# A minibinder against an epidermal differentiation-specific-like protein

The surface this binder covers is made mostly of loops, with one short helical stretch. It is largely polar, with lysines, glutamines and acidic residues set among a few hydrophobic side chains. It belongs to the epidermal differentiation-specific-like protein of Callorhinchus milii, and the sequence shown may be a single domain.

Target: MSITLYNETSLGGGGQTYTEDVPDMKDFSNRARSLKVEGYPWVAFTKKAFQGEFKIYRVGQYMNLNDFAVKISSLRVIKESLENPQITLYKNVNYTGARKDIFEEIDNVDQIKKEIGGEISSHKIKEGVWILCKDEHFCGERMFTKENVPNYVQIGWKNQLSSLKPLTPSDFE

Starting binder, 64 residues in three helices: NELTEEDRQNLIDYLRMLIEQVKNGEVDLTTTWLGVHGGLKSGDPEIAALVKELIAAIDEYEAQ

In silico complex, binder last:
Amino acid sequence: MSITLYNETSLGGGGQTYTEDVPDMKDFSNRARSLKVEGYPWVAFTKKAFQGEFKIYRVGQYMNLNDFAVKISSLRVIKESLENPQITLYKNVNYTGARKDIFEEIDNVDQIKKEIGGEISSHKIKEGVWILCKDEHFCGERMFTKENVPNYVQIGWKNQLSSLKPLTPSDFE
Amino acid sequence: NELTEEDRQNLIDYLRMLIEQVKNGEVDLTTTWLGVHGGLKSGDPEIAALVKELIAAIDEYEAQ
């Protein structure tokens, strides 16, 4: 179960293989022009520390990365089940206060904010992988997340969440 | 959005905690790099100084 990145198209040139999350690709950062995925799906990010734009690559071979050529700077493996996604959004930090369990995409969180009586400040992920977006309808800056976040201030997302969706196979390359 | 004074102090305390954890070898690099990114978005000079200190601690840890 791995991702192999190549510095030329068509799986050519030098290859670098990774088997776990890579927050900093160091010397191979911004060099990949093709890649191969085996085992689990992988997420490629355009910035270090899993930031920036991202694409999700299912098992397979990708001979040309197109607009992601020479832009991949960090990687995450997806080992989580995507079948029964659940995230809990909390009003207060540290998973406290009013809360709402979410099982499907939400294209505008305004009703959730009304129900919990305020902004969303923390979340727990029970299952799946989630994409959080700063604008409505899954637009704006996006965050790929599979971790609990105890305080949105600590990640720069205070008062920023506007829509969210679970990762599904329709999001794969 | 500007941080409230409470939010600012929380982020300062959080970054100091992360620095201490890295120096003690109690490192989760994914969480630590997320803290770096969160701190960089703040725009606050004191927080920016802590982010630089955290990055330096990470570099020292990885050099071991």

Nothing here is measured: the structures and all effects on binding are a prediction model's presumably reasonable guesses. Each variant is made from the best design so far, the template, and compared with it. Numbered residues are the binder's unless marked as the target's.

## Helix 1 and the middle of helix 2

What does Y to N at position 14 do? Computed binding goes down, and the starting design remains the template. Y14, in helix 1, packs against target Q154, whereas with asparagine the binder finds no reliable placement. The ring probably offers the glutamine a broad surface that a short amide cannot.

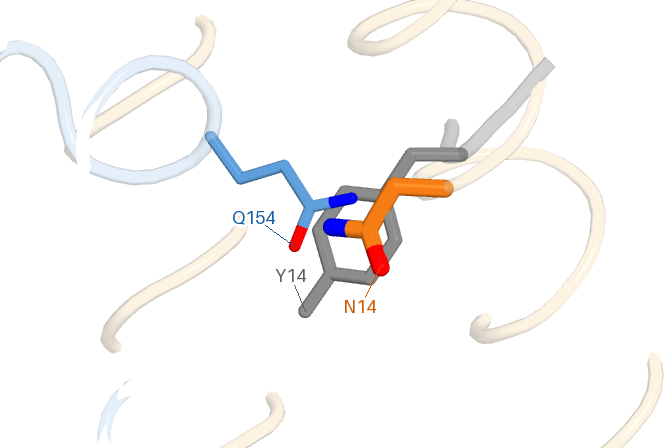
Y to N at position 14 beside target Q154, with the old side chain gray, the new one orange and target residues blue. Each close-up shows one of several predicted models, with close polar atoms joined by dashes; the text follows the consensus of the predictions, so the two can differ.

What about Y to S at position 14, G to D at 35, H to L at 37 and E to D at 62, together? The set is predicted to be strongly deleterious and is dropped. In the template, Y14 rests on target Q154, G35 grazes that residue, H37 packs and hydrogen-bonds with target Q51, and E62 just reaches target K26. The variant's placement is too uncertain to apportion blame.

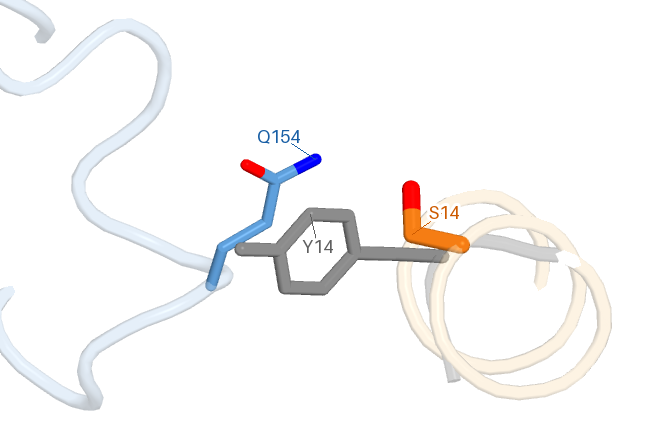
Y to S at position 14 near target Q154, with the variant laid onto the template's pose.

How does H to F at position 37 fare? Computed binding goes up, and this becomes the template. The helix 2 residue gives up its hydrogen bond to target Q51 but still packs there, and now also lies against target K47. A larger, nonpolar ring plausibly suits the carbon stems of these side chains.

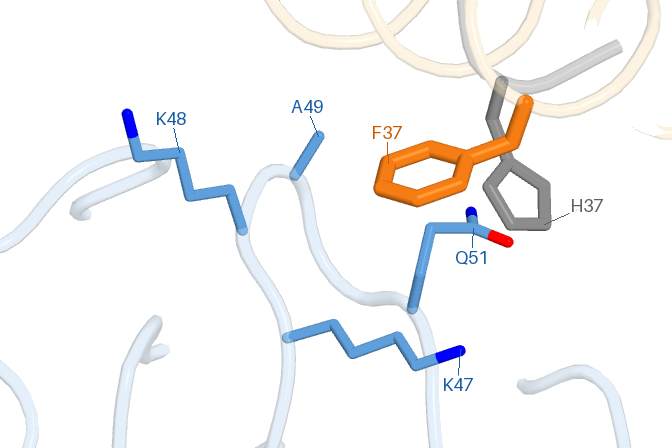
H to F at position 37 among target K47, K48, A49 and Q51.

What follows from G to A at position 38? The swap is predicted to be neutral and is not kept. Glycine only skims target Q154, I155 and G156, while the added methyl packs on target I155. Elsewhere N1 loses a hydrogen bond to target Q160, which may offset the gain.

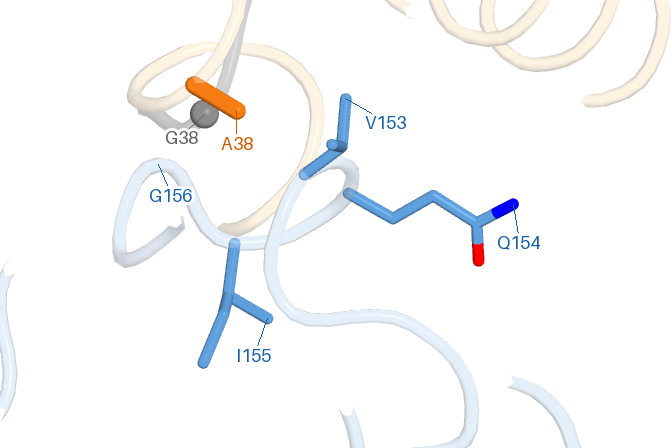
G to A at position 38 beside target V153, Q154, I155 and G156.

And Y to S at position 14 by itself? Computed binding falls sharply, so tyrosine stays. Without the ring against target Q154, the binder again has no dependable pose. Serine, like asparagine, seems too small to replace it.

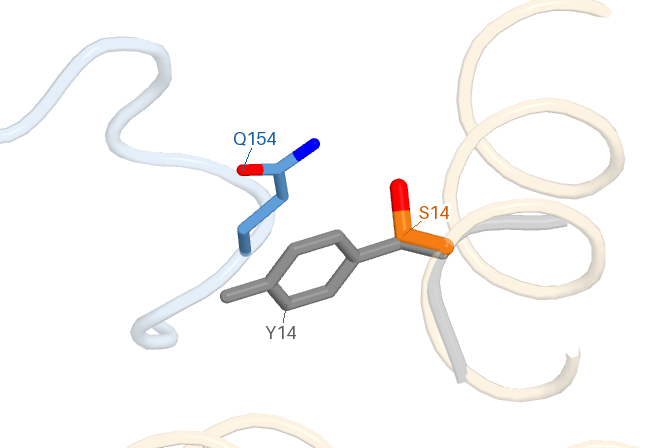
Y to S at position 14 near target Q154, with the variant superposed on the template's pose.

## Along helix 2 and at the N terminus

What comes of N to Q at position 10, T to V at 30, L to I at 34 and F to Y at 37? The combination is predicted to be beneficial, and all four swaps enter the template. Q10 keeps the hydrogen bond to target N151 but not the one to target Q154. V30 adds target P23 to the existing packing on target F50, and I34 settles against target Q51 and I155, which leucine only brushed. Y37 retains the ring's packing and hydrogen-bonds to the backbone of target K48. These gains may outweigh the losses, which include N1's bond to target Q160, but no single swap can be credited.

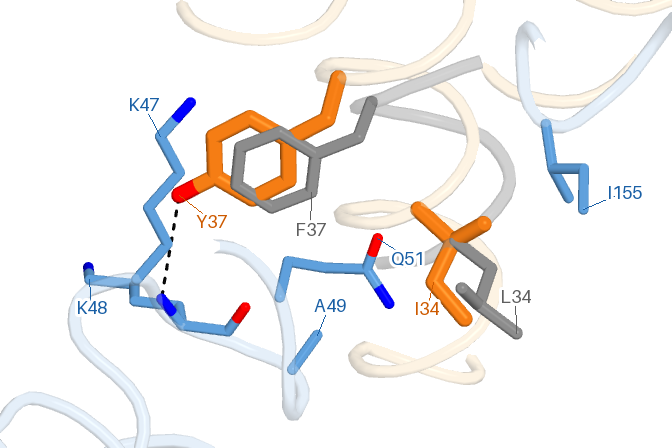
F to Y at position 37 and L to I at 34, with target K47, K48, A49, Q51 and I155.

On this template, what does Y to S at position 14 do? Computed binding again drops steeply, and the swap is discarded. Packing on target Q154 gives way to an uncertain placement, so the new helix 2 contacts apparently cannot make up for the tyrosine.

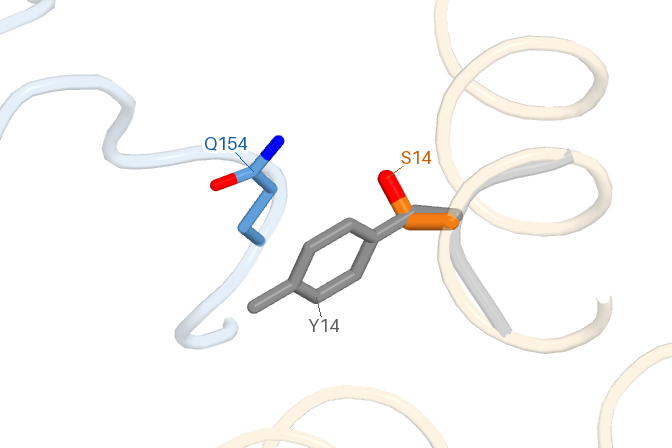
Y to S at position 14 and target Q154, with the variant laid onto the template's pose.

What is the effect of W to S at position 33? It is predicted to be highly deleterious, and tryptophan stays. The indole spans target K48 and A49, while serine reaches only the alanine. V30 also loses target P23, and E62 leaves the vicinity of target D24. A small polar group probably leaves this patch poorly covered.

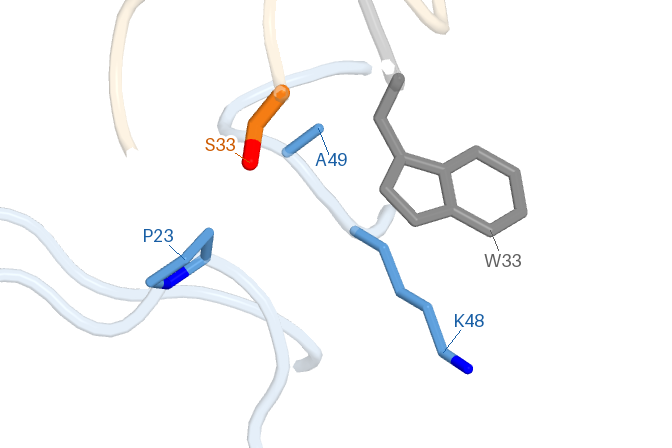
W to S at position 33 with target P23, K48 and A49.

How do N to L at position 1 and D to E at 7 fare together? Computed binding is essentially unchanged, and so is the template. Position 1 trades packing and a backbone hydrogen bond at target N159 for packing on target G156, K158 and Q160. E7 preserves the contact with target V153 and the salt bridge to target K158, and also packs on that lysine, to which the E2 backbone now hydrogen-bonds. The two arrangements seem about equivalent.

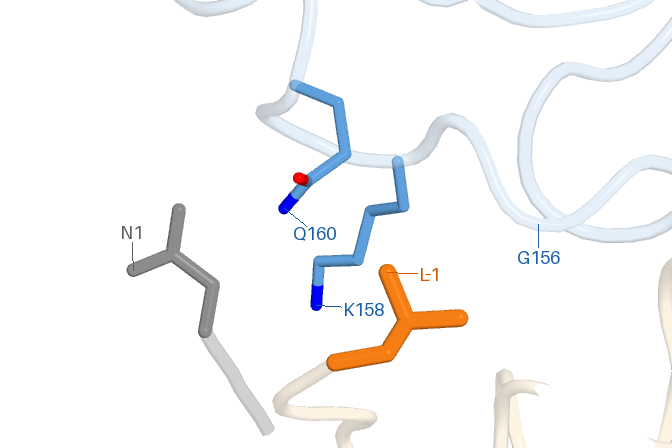
N to L at position 1 near target G156, K158 and Q160, with the old binder laid onto the new pose.

## The edges of the interface and the binder's body

What happens with G to A at position 35? Computed binding rises, and the template takes the alanine. Both residues only graze target Q154, so contacts do not explain the gain. Alanine favors a helix more than glycine does and may steady helix 2.

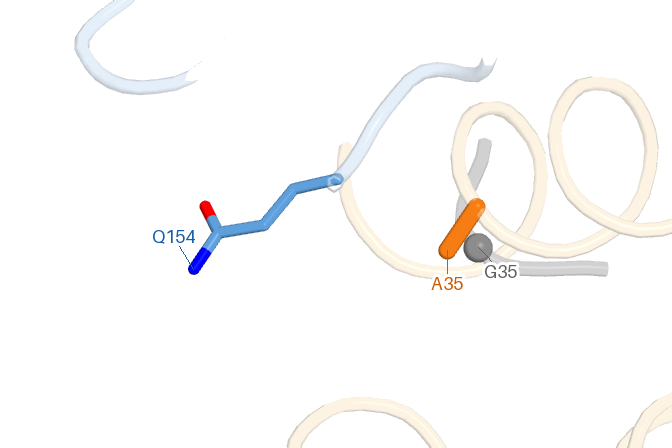
G to A at position 35 next to target Q154.

What about R to K at position 16? The swap is predicted to be deleterious and is left behind. Neither side chain at this helix 1 position makes lasting contact with the target. Elsewhere W33 moves from target K48 to target P23 and Y37 loses target K47, while D7 gains packing on target K158 and I34 on target F50. The effect is presumably indirect.

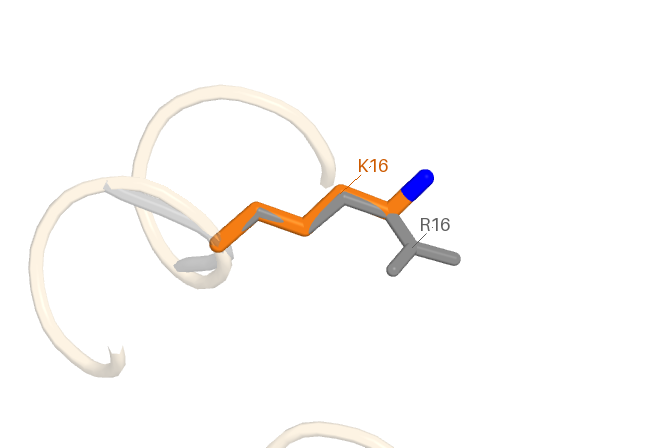
R to K at position 16, with the old binder laid onto the new pose and no target residue close enough to draw.

How does Y to N at position 14 fare alongside G to S at 38? Computed binding goes far down, and neither is kept. S38 packs on target I155 and hydrogen-bonds to the backbone of target G156, but N14 scarcely reaches target Q154. The missing ring is the likelier cause, given its earlier swaps, though serine may contribute.

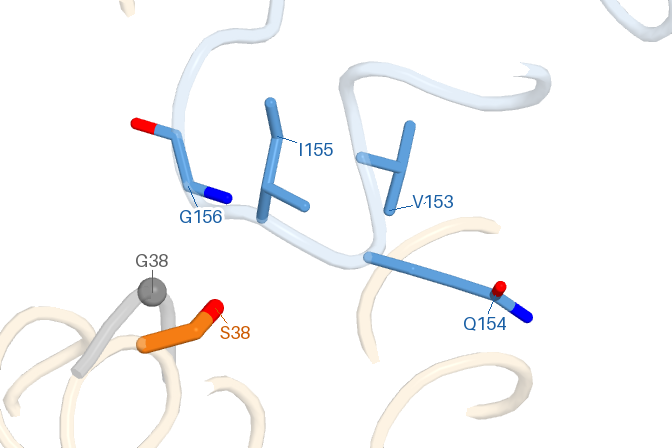
G to S at position 38 beside target V153, Q154, I155 and G156.

What does L to N at position 29 bring? The prediction is strongly deleterious, so leucine remains. Leucine has no steady target contact, whereas asparagine packs on target P23. However, W33 slips from target K48 toward that proline, and Y37 loses target K47. Leucine may support the binder's own fold, holding helix 2 in place.

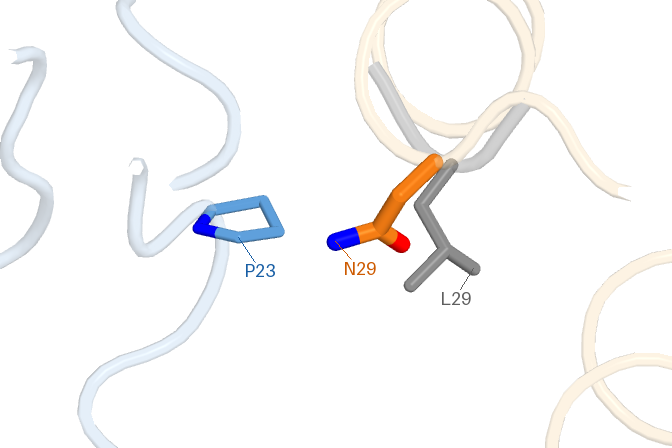
L to N at position 29 near target P23, with the old binder laid onto the new pose.

And E to K at position 62? Computed binding drops heavily, and the template keeps its glutamate. E62, in helix 3, forms a salt bridge with target K26 despite lying near the acidic target D24. Lysine removes that acid pairing but sets a positive charge beside target K26, probably turning attraction into repulsion. W33 and Y37 also lose their packing on the target's lysines.

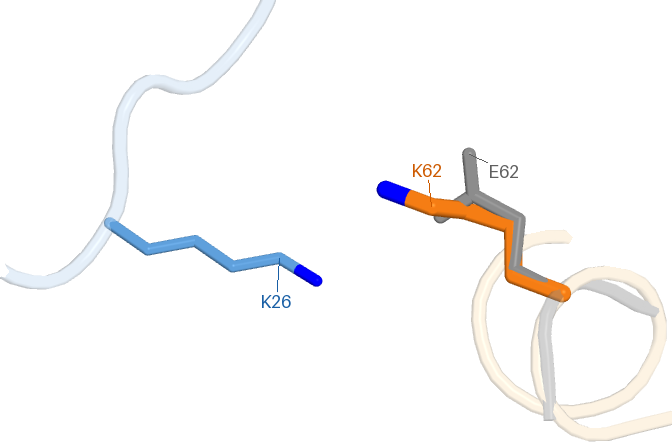
E to K at position 62 facing target K26, with the old binder laid onto the new pose.

What results from V to P at position 27 with L to E at 40? The pair is predicted to be beneficial and joins the template. Neither position holds a target contact before or after, although V30 gains packing on target A49. Proline might stiffen the loop before helix 2, and glutamate might suit solvent better than leucine, but the contacts cannot settle this.

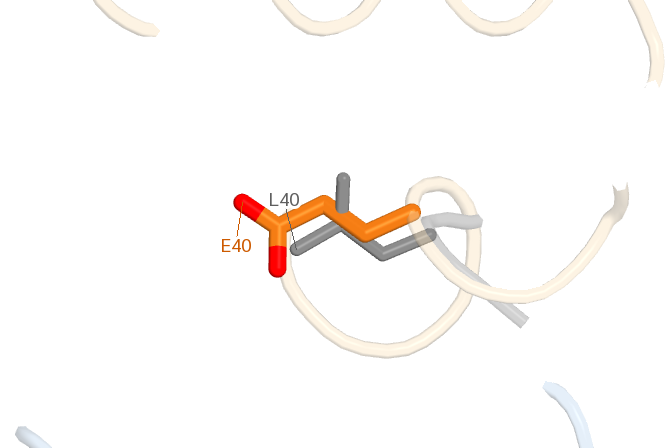
L to E at position 40, with no target residue close enough to draw.

## Across the contact face

What about E to K at position 2, Q to A at 10, Y to R at 37 and K to N at 41? Computed binding goes down a long way, and the set is dropped. Position 2 hardly touches target N159 either way, and A10 cannot hydrogen-bond to target N151. R37 keeps target Q51 but loses target K47 and the bond to the target K48 backbone. N41 gives up the salt bridge to target E141, while escaping the like charge of target K134. L11 gains packing on target V153, but the combined losses probably dominate.

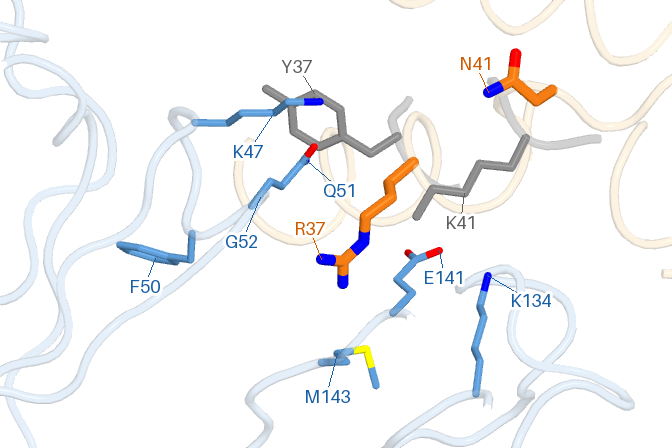
Y to R at position 37 and K to N at 41, among target K47, F50, Q51, G52, K134, E141 and M143.

How do N to Q at position 1, D to F at 7, L to G at 11 and E to A at 62 fare? Together they are predicted to be severely deleterious, and none is kept. In the template, N1 bonds to the backbone of target N159, D7 and E62 pair with target K158 and K26 respectively, and L11 skims target V153 and Q154. The variant has no trustworthy pose. Removing the acids and putting glycine into helix 1 could each matter.

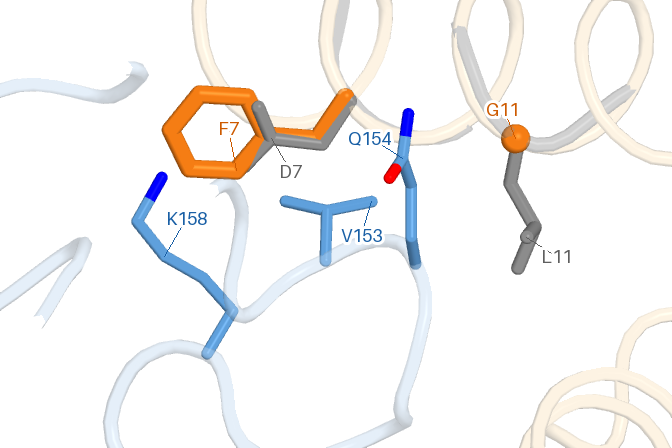
D to F at position 7 and L to G at 11 near target V153, Q154 and K158, with the variant laid onto the template's pose.

What happens with N to L at position 1 and W to F at 33? Computed binding falls markedly, and the template stands. L1 loses target N159 and only brushes target K158. F33 packs on target P23 and A49 instead of target K48. Since L1 was tolerated earlier alongside E7, the smaller ring is the likelier cause, though it is not tested alone.

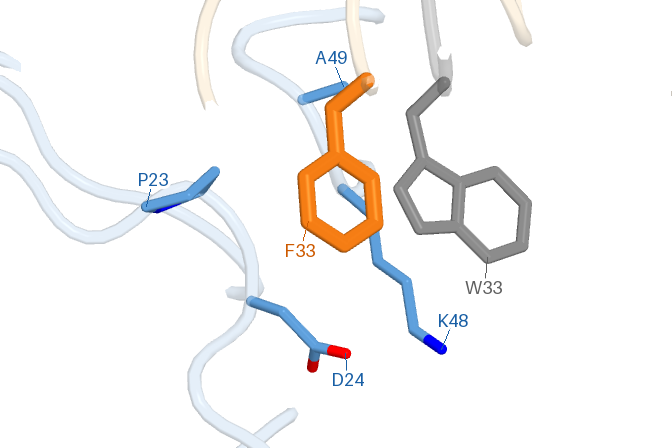
W to F at position 33 with target P23, D24, K48 and A49.

## The resulting interface

The best design carries Q10, P27, V30, I34, A35, Y37 and E40. Its computed binding is far above that of the start, and its interface is confidently predicted.

Best design: NELTEEDRQQLIDYLRMLIEQVKNGEPDLVTTWIAVYGGEKSGDPEIAALVKELIAAIDEYEAQ

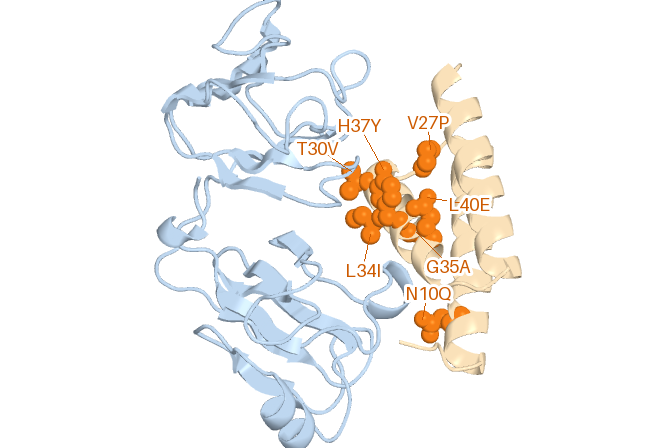
The whole final complex, with the target pale blue, the binder pale orange and side chains that differ from the start as orange spheres.

The predictions favor three aromatic side chains on this polar target: tyrosine at 14 against target Q154, tryptophan at 33 against target K48, and tyrosine at 37 across target K47 and Q51, with its hydroxyl available to the target K48 backbone. Beside them, V30 covers target P23 and A49, and I34 covers target Q51 and I155, though their individual worth is untested.

Around this center, the favored design matches polar partners. It places an acid at 62 for target K26, an acid at 7 for target K158, a lysine at 41 for target E141 and an amide at 10 for target N151. Of these, only position 62 is tested alone.

Away from close contact, the predictions favor alanine at 35, arginine at 16, leucine at 29, and P27 with E40 as a pair. They argue against small polar residues at 14 or 33, asparagine at 29 and a positive charge at 62.